A minibinder against nitric oxide synthase from Micrococcaceae

A tryptophan in a surface loop is the most distinctive residue of the site considered here, which also takes in a nearby helix rich in acidic side chains. The target is a nitric oxide synthase from Micrococcaceae, possibly a single domain of it, and the binder is a helical protein of 64 residues. None of these binders has been made or assayed, and all structures and binding effects are computed.

Target sequence: MAQTTKDIRIIFGSESGGGELTAEDIAESLPQGFHARVESMADVDVSTLTDGAFLFVICSTYGEGELPMGAQPFHEALTSARPDLTGLRYAVLGRGDKSYLKTFAQGSAIIDSMLTELGAERLGEICHHDASDWSIGDEFAVEWAGGIIEGLIMEKVPS

Starting binder: QNYTPFDYEILAFIDREFSKYRPNVGQKEIKIVGEAAMREFGVTKDTIYRIGHAIKAIIRRARQ

The two are predicted to dock like this:
Amino acid sequence: MAQTTKDIRIIFGSESGGGELTAEDIAESLPQGFHARVESMADVDVSTLTDGAFLFVICSTYGEGELPMGAQPFHEALTSARPDLTGLRYAVLGRGDKSYLKTFAQGSAIIDSMLTELGAERLGEICHHDASDWSIGDEFAVEWAGGIIEGLIMEKVPS
Amino acid sequence: QNYTPFDYEILAFIDREFSKYRPNVGQKEIKIVGEAAMREFGVTKDTIYRIGHAIKAIIRRARQ
């Protein structure tokens, strides 16, 4: 039985271009044999989320805990259509200004909560990255994603 | 991307600044150059991200 999670979707939602830049860095970093698609959350057809790809969610927090404009259509589609996401596995990277200690991670938490409510399974904890770091050449995100991918590979390899 | 003449001025500055660090361009150098561009042109981090694809290309060349 061949691996079933070589297809990777990377979706991003941010107020600026930072999420896309990070998502592209992750896509470019994937090992040989993985196929990545980078999509704006604003453009994702939520009915396709269970097509077998593993999902990376790159989501920032806007202001004092709001979803960024780029993530709002995705959240609206999930709440309206309420697709059954059983079988979807995903991991979340949230970016926020940690000087807003109570709210810096709320954007990613809103998306995570909706995905979980609809039946998806989060791999690991939500990763929190301080927005003070730059999204250009995002080595933090690449290292995080690499760890997730390594874990997926190890699941498929018999000892 | 359709960049304005002002965008190209920022990119030219960034290219010159990254050349000072080649081939060793990591997160530290990216932060230094990005902050310098914001100061030089009076722009925000959001503006730098809007031209980020071109900056990534500059970084790739600087790392060669």

The target's loop runs from Ala131 to Gly137 and includes Trp134 and Ile136, with Glu139 just beyond it. The nearby helix presents Leu21, Glu24, Asp25 and Glu28. The binder meets this surface with its second and third helices. Each step mutates the best design so far and is compared with it.

Step 1. K45R in the binder is predicted to strengthen binding to the target. Lys45, in helix 3, hydrogen-bonds to the backbone of target Ala131 and Ser132 and lies against Trp134, and arginine does the same. Its flat guanidinium group may suit the indole ring and backbone carbonyls better, but the contacts themselves do not explain the gain. K45R is carried forward.

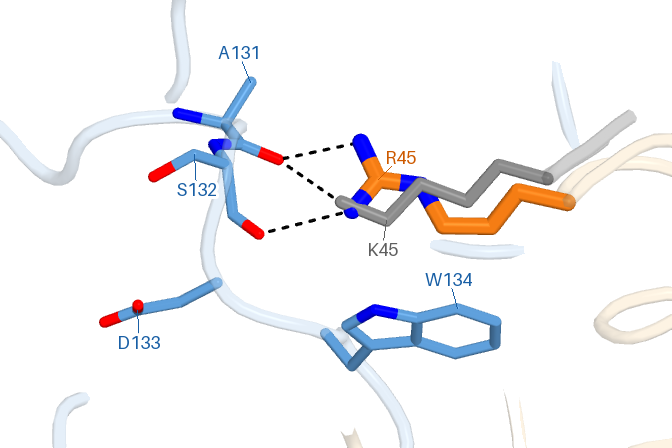
K45R beside target Ala131, Ser132, Asp133 and Trp134, with the old side chain gray, the new one orange and target residues blue, as in all close-ups. Only one of the repeated predictions is pictured each time, with dashes for its possible hydrogen bonds; only those that persist from model to model count as bonds in the text.

Step 2. With I30T/K56G, predicted binding goes down sharply. Ile30 in binder helix 2 rests against target Ile136, and Lys56 in helix 3 forms salt bridges with Glu24 and Asp25. The variant has no reliable placement on the target, so its contacts cannot be read. Threonine offers less nonpolar surface, while glycine removes the charge and tends to loosen a helix; either could be responsible. Both are discarded.

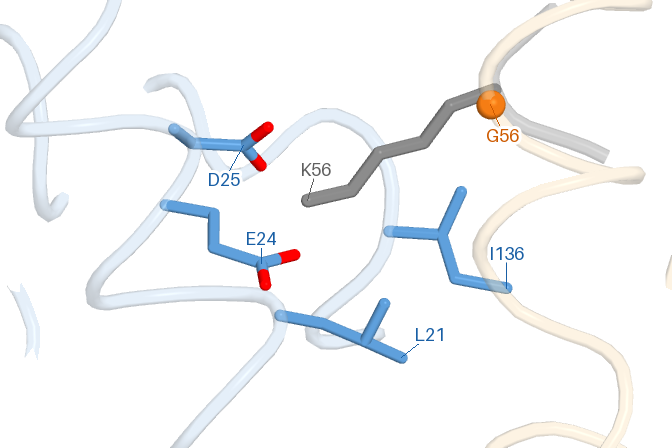
K56G near target Leu21, Glu24, Asp25 and Ile136, with the variant superimposed on the earlier design's pose.

Step 3. The complex with the binder bearing G34L/R45K/H53R is predicted to be about as tight as with the best design so far. Leu34 in helix 2 leans on target Trp134, which glycine only grazes. Arg53 in helix 3 trades histidine's Leu21 contact and Glu24 hydrogen bond for salt bridges with Glu20 and Glu24. The restored Lys45 keeps Trp134 but lacks the backbone hydrogen bonds. Binder Gln27 and Lys31 gain contact with Asp133, while Gln27 loses hydrogen bonds to Ile136 and Gly137, and Ile30 leaves Ile136. Gains and losses seem to cancel, and nothing is kept.

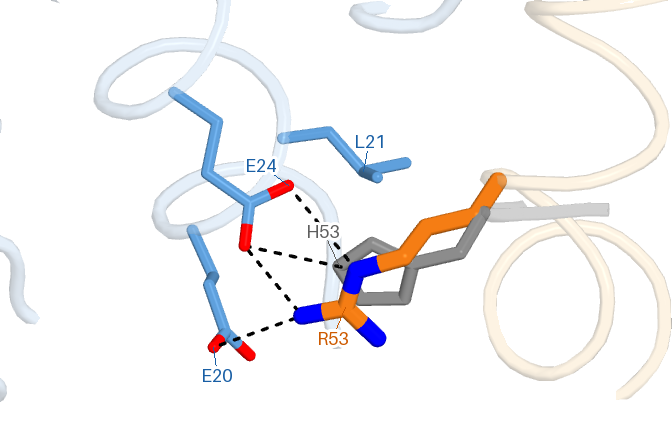
H53R with target Glu20, Leu21 and Glu24.

Step 4. Assuming the binder acquires I59V/R60L, the complex is expected to be much less stable. Both positions lie late in helix 3, where Ile59 just brushes target Ile136 and Arg60 only skims Glu28. The variant cannot be positioned with confidence, a large effect for such light contacts. Removing a positive charge from beside the acidic helix may matter, as may the shorter reach and lower helix propensity of valine. The pair is dropped.

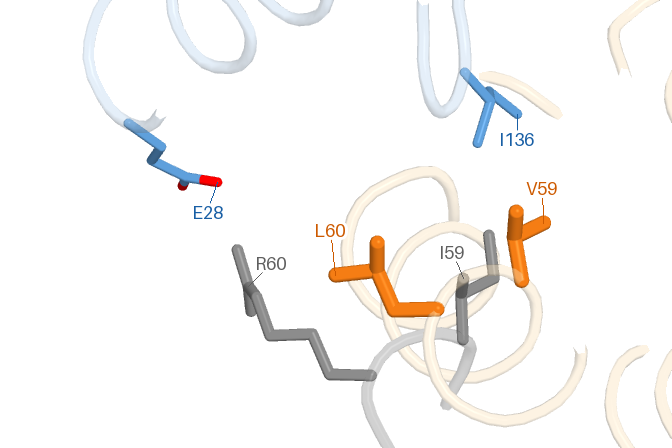
I59V/R60L with target Glu28 and Ile136.

Step 5. In the presence of D46T/Y49R, modelled binding appears greatly diminished. Asp46, early in helix 3, touches target Ser16. Tyr49 is central to the interface: it contacts Gly17, Gly18, Leu21, Trp134, Ser135 and Ile136 and hydrogen-bonds to the Ser135 backbone. No dependable complex emerges for the variant. A flexible, charged arginine probably fills this largely nonpolar space poorly, though D46T may contribute. Neither is retained.

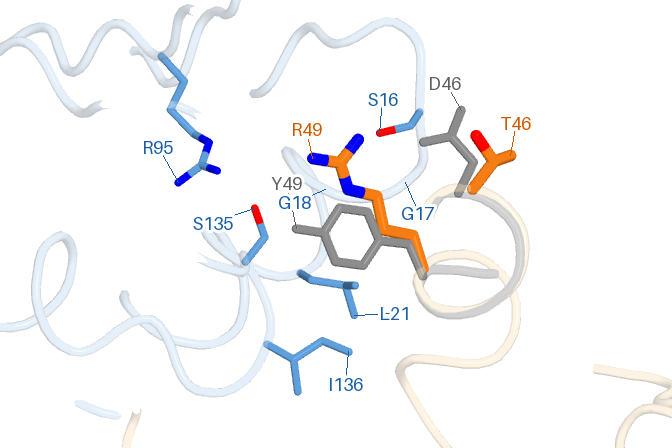
D46T/Y49R, overlaid on the earlier design's pose, with target Ser16, Gly17, Gly18, Leu21, Arg95, Ser135 and Ile136.

Step 6. Predicted binding with K56L worsens greatly. This mutation alone is enough to leave the binder's placement uncertain. Leucine is well suited to a helix but cannot replace the salt bridges from lysine to target Glu24 and Asp25, which suggests that the positive charge is what matters here. Lys56 stays.

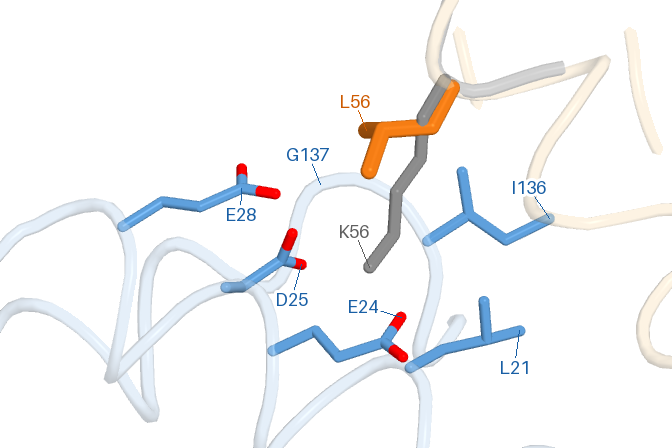
K56L, overlaid on the earlier design's pose, with target Leu21, Glu24, Asp25, Glu28, Ile136 and Gly137.

Step 7. I59V/R60E is predicted to weaken binding severely. Valine again shortens the side chain near target Ile136, and glutamate would put a negative charge opposite Glu28. No well-defined complex results. Repulsion is a plausible cause, but I59V is shared with step 4 and could account for both outcomes. The variant is set aside.

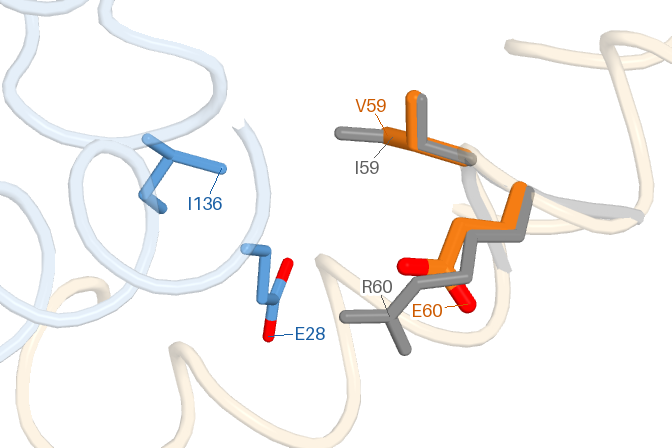
I59V/R60E near target Glu28 and Ile136, with the variant placed on the earlier design's pose.

Step 8. With Q27D/K56D/R60F, computed binding falls steeply. Gln27 in helix 2 hydrogen-bonds to the backbone of target Trp134, Ile136 and Gly137 and touches Glu139; aspartate is shorter and has no side-chain amide to donate such bonds. Asp56 would face Glu24 and Asp25 with like charge, and Phe60 offers Glu28 no ionic partner. The binding mode becomes unclear, and the damage cannot be apportioned. None is kept.

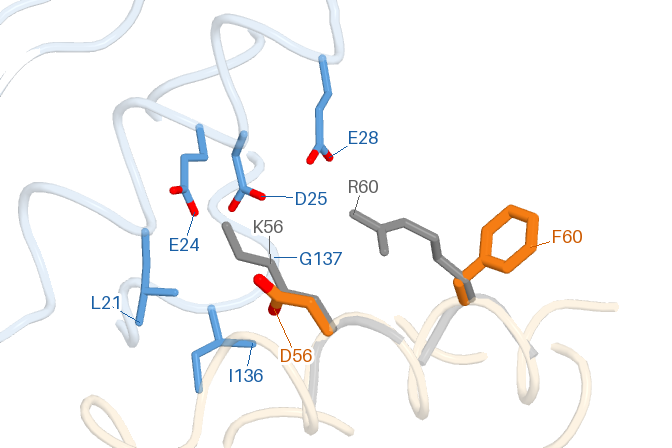
K56D/R60F, superimposed on the earlier design's pose, with target Leu21, Glu24, Asp25, Glu28, Ile136 and Gly137.

Step 9. The complex with the binder bearing Q27S/I48Y/K56I is likely far looser, by prediction, than with the best design so far. Serine may be too short to reach the loop backbone as Gln27 does, and tyrosine may crowd target Trp134, which Ile48 meets from helix 3. The variant has no trustworthy placement. Given step 6, losing Lys56 could suffice, so little is learned about the other positions. All are discarded.

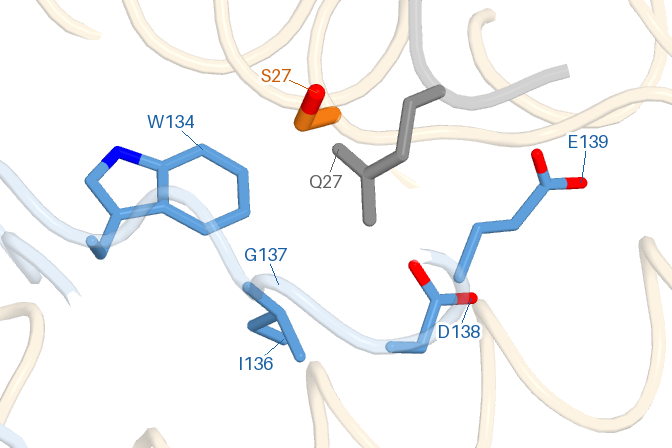
Q27S with target Trp134, Ile136, Gly137, Asp138 and Glu139.

Step 10. Should the binder acquire R45H/Y49R, the complex is expected to be far less stable. Histidine has less reach than Arg45 toward the backbone of target Ala131 and Ser132, and the tyrosine ring between Leu21 and the loop is again removed. The prediction settles on no clear arrangement. The parallel with step 5 points to Y49R, although neither step isolates it. The pair is not retained.

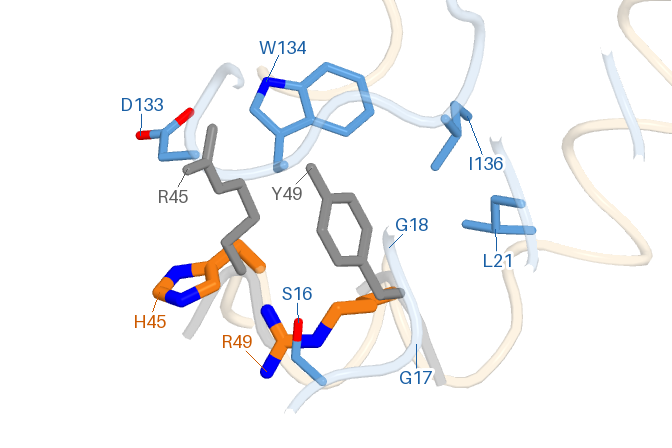
R45H/Y49R with target Ser16, Gly17, Gly18, Leu21, Asp133, Trp134 and Ile136.

Step 11. In the presence of I48V/I55F/R63Y, predicted binding appears much reduced. Along helix 3, Ile48 lies against target Trp134, Ile55 against Ile136, and Arg63 at the edge of Glu139. How the variant would sit is unresolved. Valine might leave a gap, phenylalanine might overfill its space, and tyrosine removes a positive charge near an acid. None is adopted.

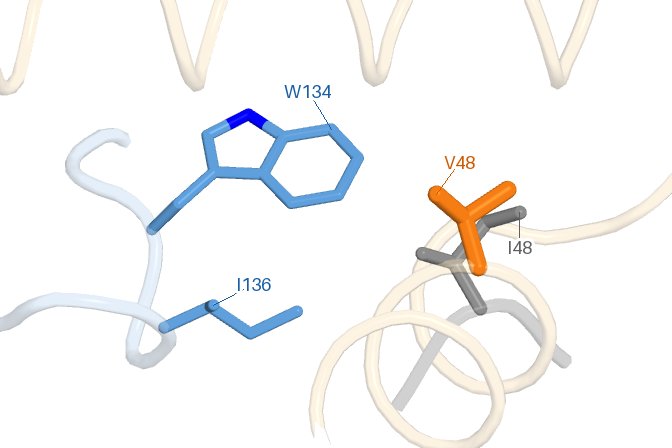
I48V near target Trp134 and Ile136, with the variant overlaid on the earlier design's pose.

Step 12. Computed binding with K28P/R45I/H53R worsens markedly. Binder Lys28 in helix 2 has no lasting contact with the target, and isoleucine cannot make the hydrogen bonds of Arg45 to the loop. The variant lacks a credible placement. Since Arg53 is compatible with a defined complex in step 3, suspicion falls more on Ile45 or the proline, without separating them. The variant is dropped.

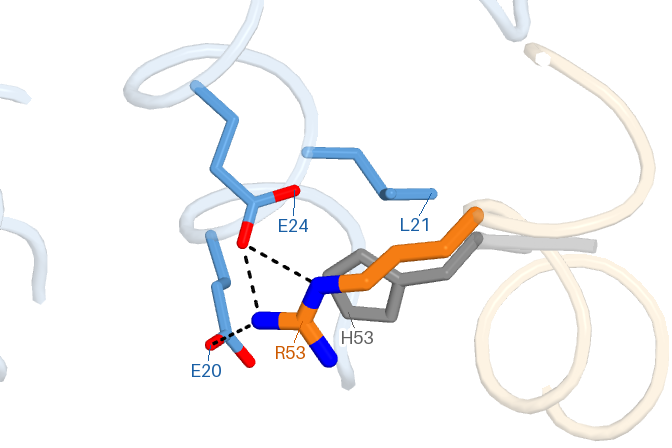
H53R beside target Glu20, Leu21 and Glu24.

Step 13. G34F/R60K/A62L is predicted to strengthen binding. Where glycine leaves room, Phe34 contacts both Trp134 and Ile136 of the target. Lys60 forms a salt bridge with Glu28, which arginine only skims, and Leu62, like the alanine before it, makes no sustained contact. Binder Ile59 settles against Ile136, and Gln27 and Lys31 engage Asp133. As in step 3, Gln27 gives up its hydrogen bonds to Ile136 and Gly137, and Ile30 leaves Ile136. Fuller nonpolar cover and better charge pairing may both help. All three mutations are carried forward.

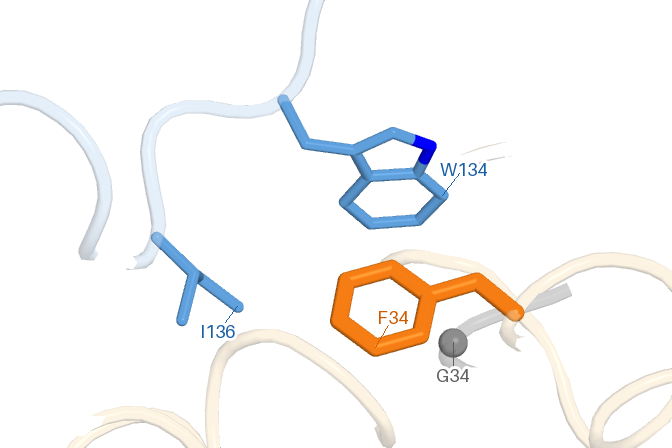
G34F with target Trp134 and Ile136.

Step 14. With S19E/K28P, predicted binding goes up. Neither position 19 in binder helix 1 nor position 28 in helix 2 keeps contact with the target, before or after, so the interface does not explain the gain. An effect on the binder's own fold is possible, as proline is often accommodated near the start of a helix. Its tolerance here makes R45I the likelier problem in step 12. Both mutations are carried forward.

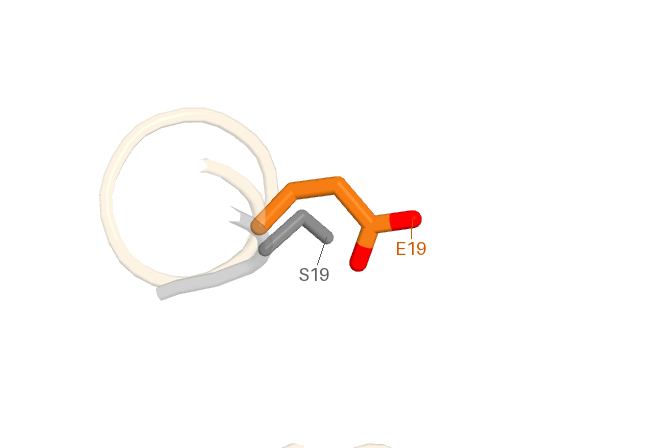
S19E, with no target residue close enough to be drawn.

Step 15. The complex with the binder bearing K56E is expected to be far looser than with the best design so far. Glutamate would replace the salt bridges to target Glu24 and Asp25 with repulsion, and no convincing placement remains. Together with step 6, this implies that neither a nonpolar nor an acidic side chain can stand in for the lysine, which is retained.

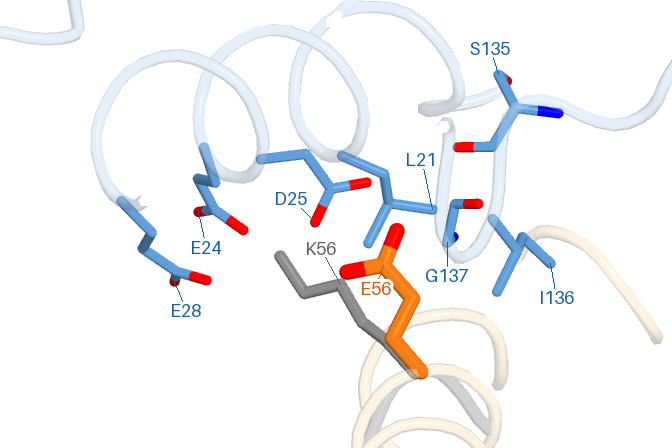
K56E, superimposed on the earlier design's pose, with target Leu21, Glu24, Asp25, Glu28, Ser135, Ile136 and Gly137.

Step 16. Assuming the binder acquires F18L/F34M/H53R, the complex is predicted to be less stable. Met34 keeps target Trp134 but loses Ile136. Arg53 again exchanges the Leu21 contact and Glu24 hydrogen bond for salt bridges with Glu20 and Glu24, and binder Gln27 and Lys31 gain contact with Trp134. Position 18 in helix 1 stays off the interface. The lost nonpolar contacts may outweigh the new ion pairs, though Leu18 could also affect the fold. None is kept.

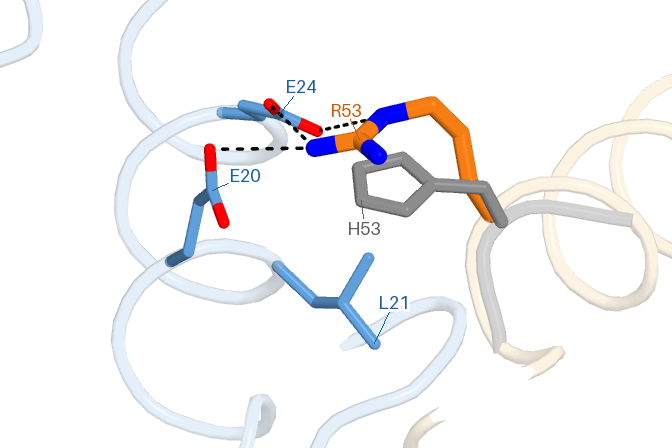
H53R alongside target Glu20, Leu21 and Glu24.

Step 17. In the presence of I30M/D46F/R63F, modelled binding appears sharply diminished. Met30 touches target Ile136, whereas Ile30 now lies against Trp134, and Phe46 gains only a glancing contact with Ser16. Arg63 by this stage hydrogen-bonds to the Gly137 backbone and forms a salt bridge with Glu139; Phe63 keeps neither. Binder Lys56 also loses Glu24, Ile59 loses Ile136, and Lys60 loses Glu28. The end of helix 3 seems to loosen, plausibly for want of Arg63, though that mutation is not isolated. The variant is discarded.

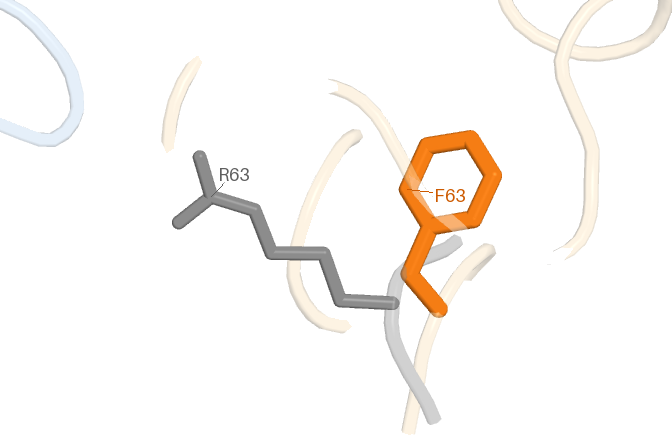
R63F, with the old binder superimposed on the new pose and no target residue close enough to be drawn.

Step 18. Predicted binding with I55M worsens. Both side chains contact target Ile136 from helix 3, so the contacts do not account for the difference. The branched, more rigid isoleucine may simply fit better than a flexible methionine. Ile55 stays.

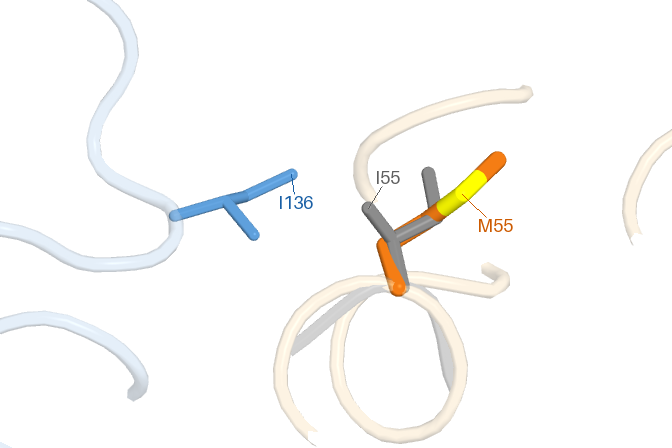
I55M with target Ile136.

The best design overall is that of step 14, which carries S19E/K28P/G34F/K45R/R60K/A62L. It is predicted to bind far better than the starting binder, and its interface is modelled with confidence.

Final binder: QNYTPFDYEILAFIDREFEKYRPNVGQPEIKIVFEAAMREFGVTRDTIYRIGHAIKAIIKRLRQ

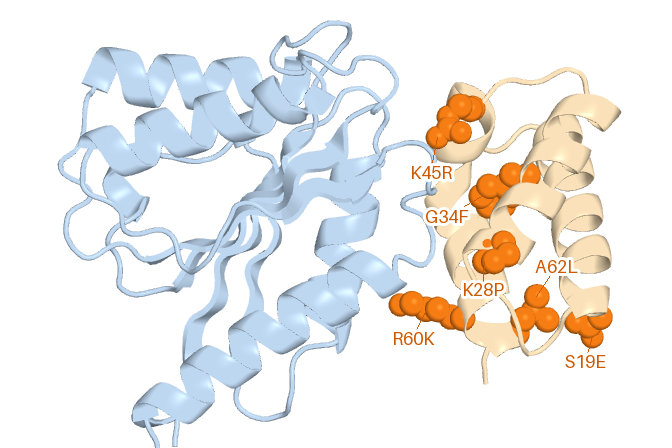
The whole final complex, with the target pale blue, the binder pale orange and side chains that differ from the start as orange spheres.

The predictions favor close, largely nonpolar cover for the target's loop. Binder Ile30, Met38, Arg45 and Ile48 surround Trp134, Ile55 and Ile59 meet Ile136, and Phe34 spans both residues. Tyr49 links the loop to Leu21 and hydrogen-bonds to the Ser135 backbone. Arginine is preferred to lysine at position 45 and isoleucine to methionine at 55, each shown by a single mutation. Support for the aromatic rings at 34 and 49 comes only from combined mutations.

Around this core, the predictions favor positive and polar side chains opposite the target's acids. The clearest case is Lys56, facing Glu24 and Asp25. Binder Lys60 pairs with Glu28, Arg63 with Glu139 and Lys31 with Asp133, while His53 serves both Leu21 and Glu24, and Gln27 hydrogen-bonds to the Trp134 backbone. Nonpolar or acidic replacements at position 56 are to be avoided. With less certainty, so are loss of positive charge at 45, 60 or 63, arginine at 49 and valine at 59. Extra salt bridges are not enough in themselves, since no variant bearing Arg53 improves predicted binding.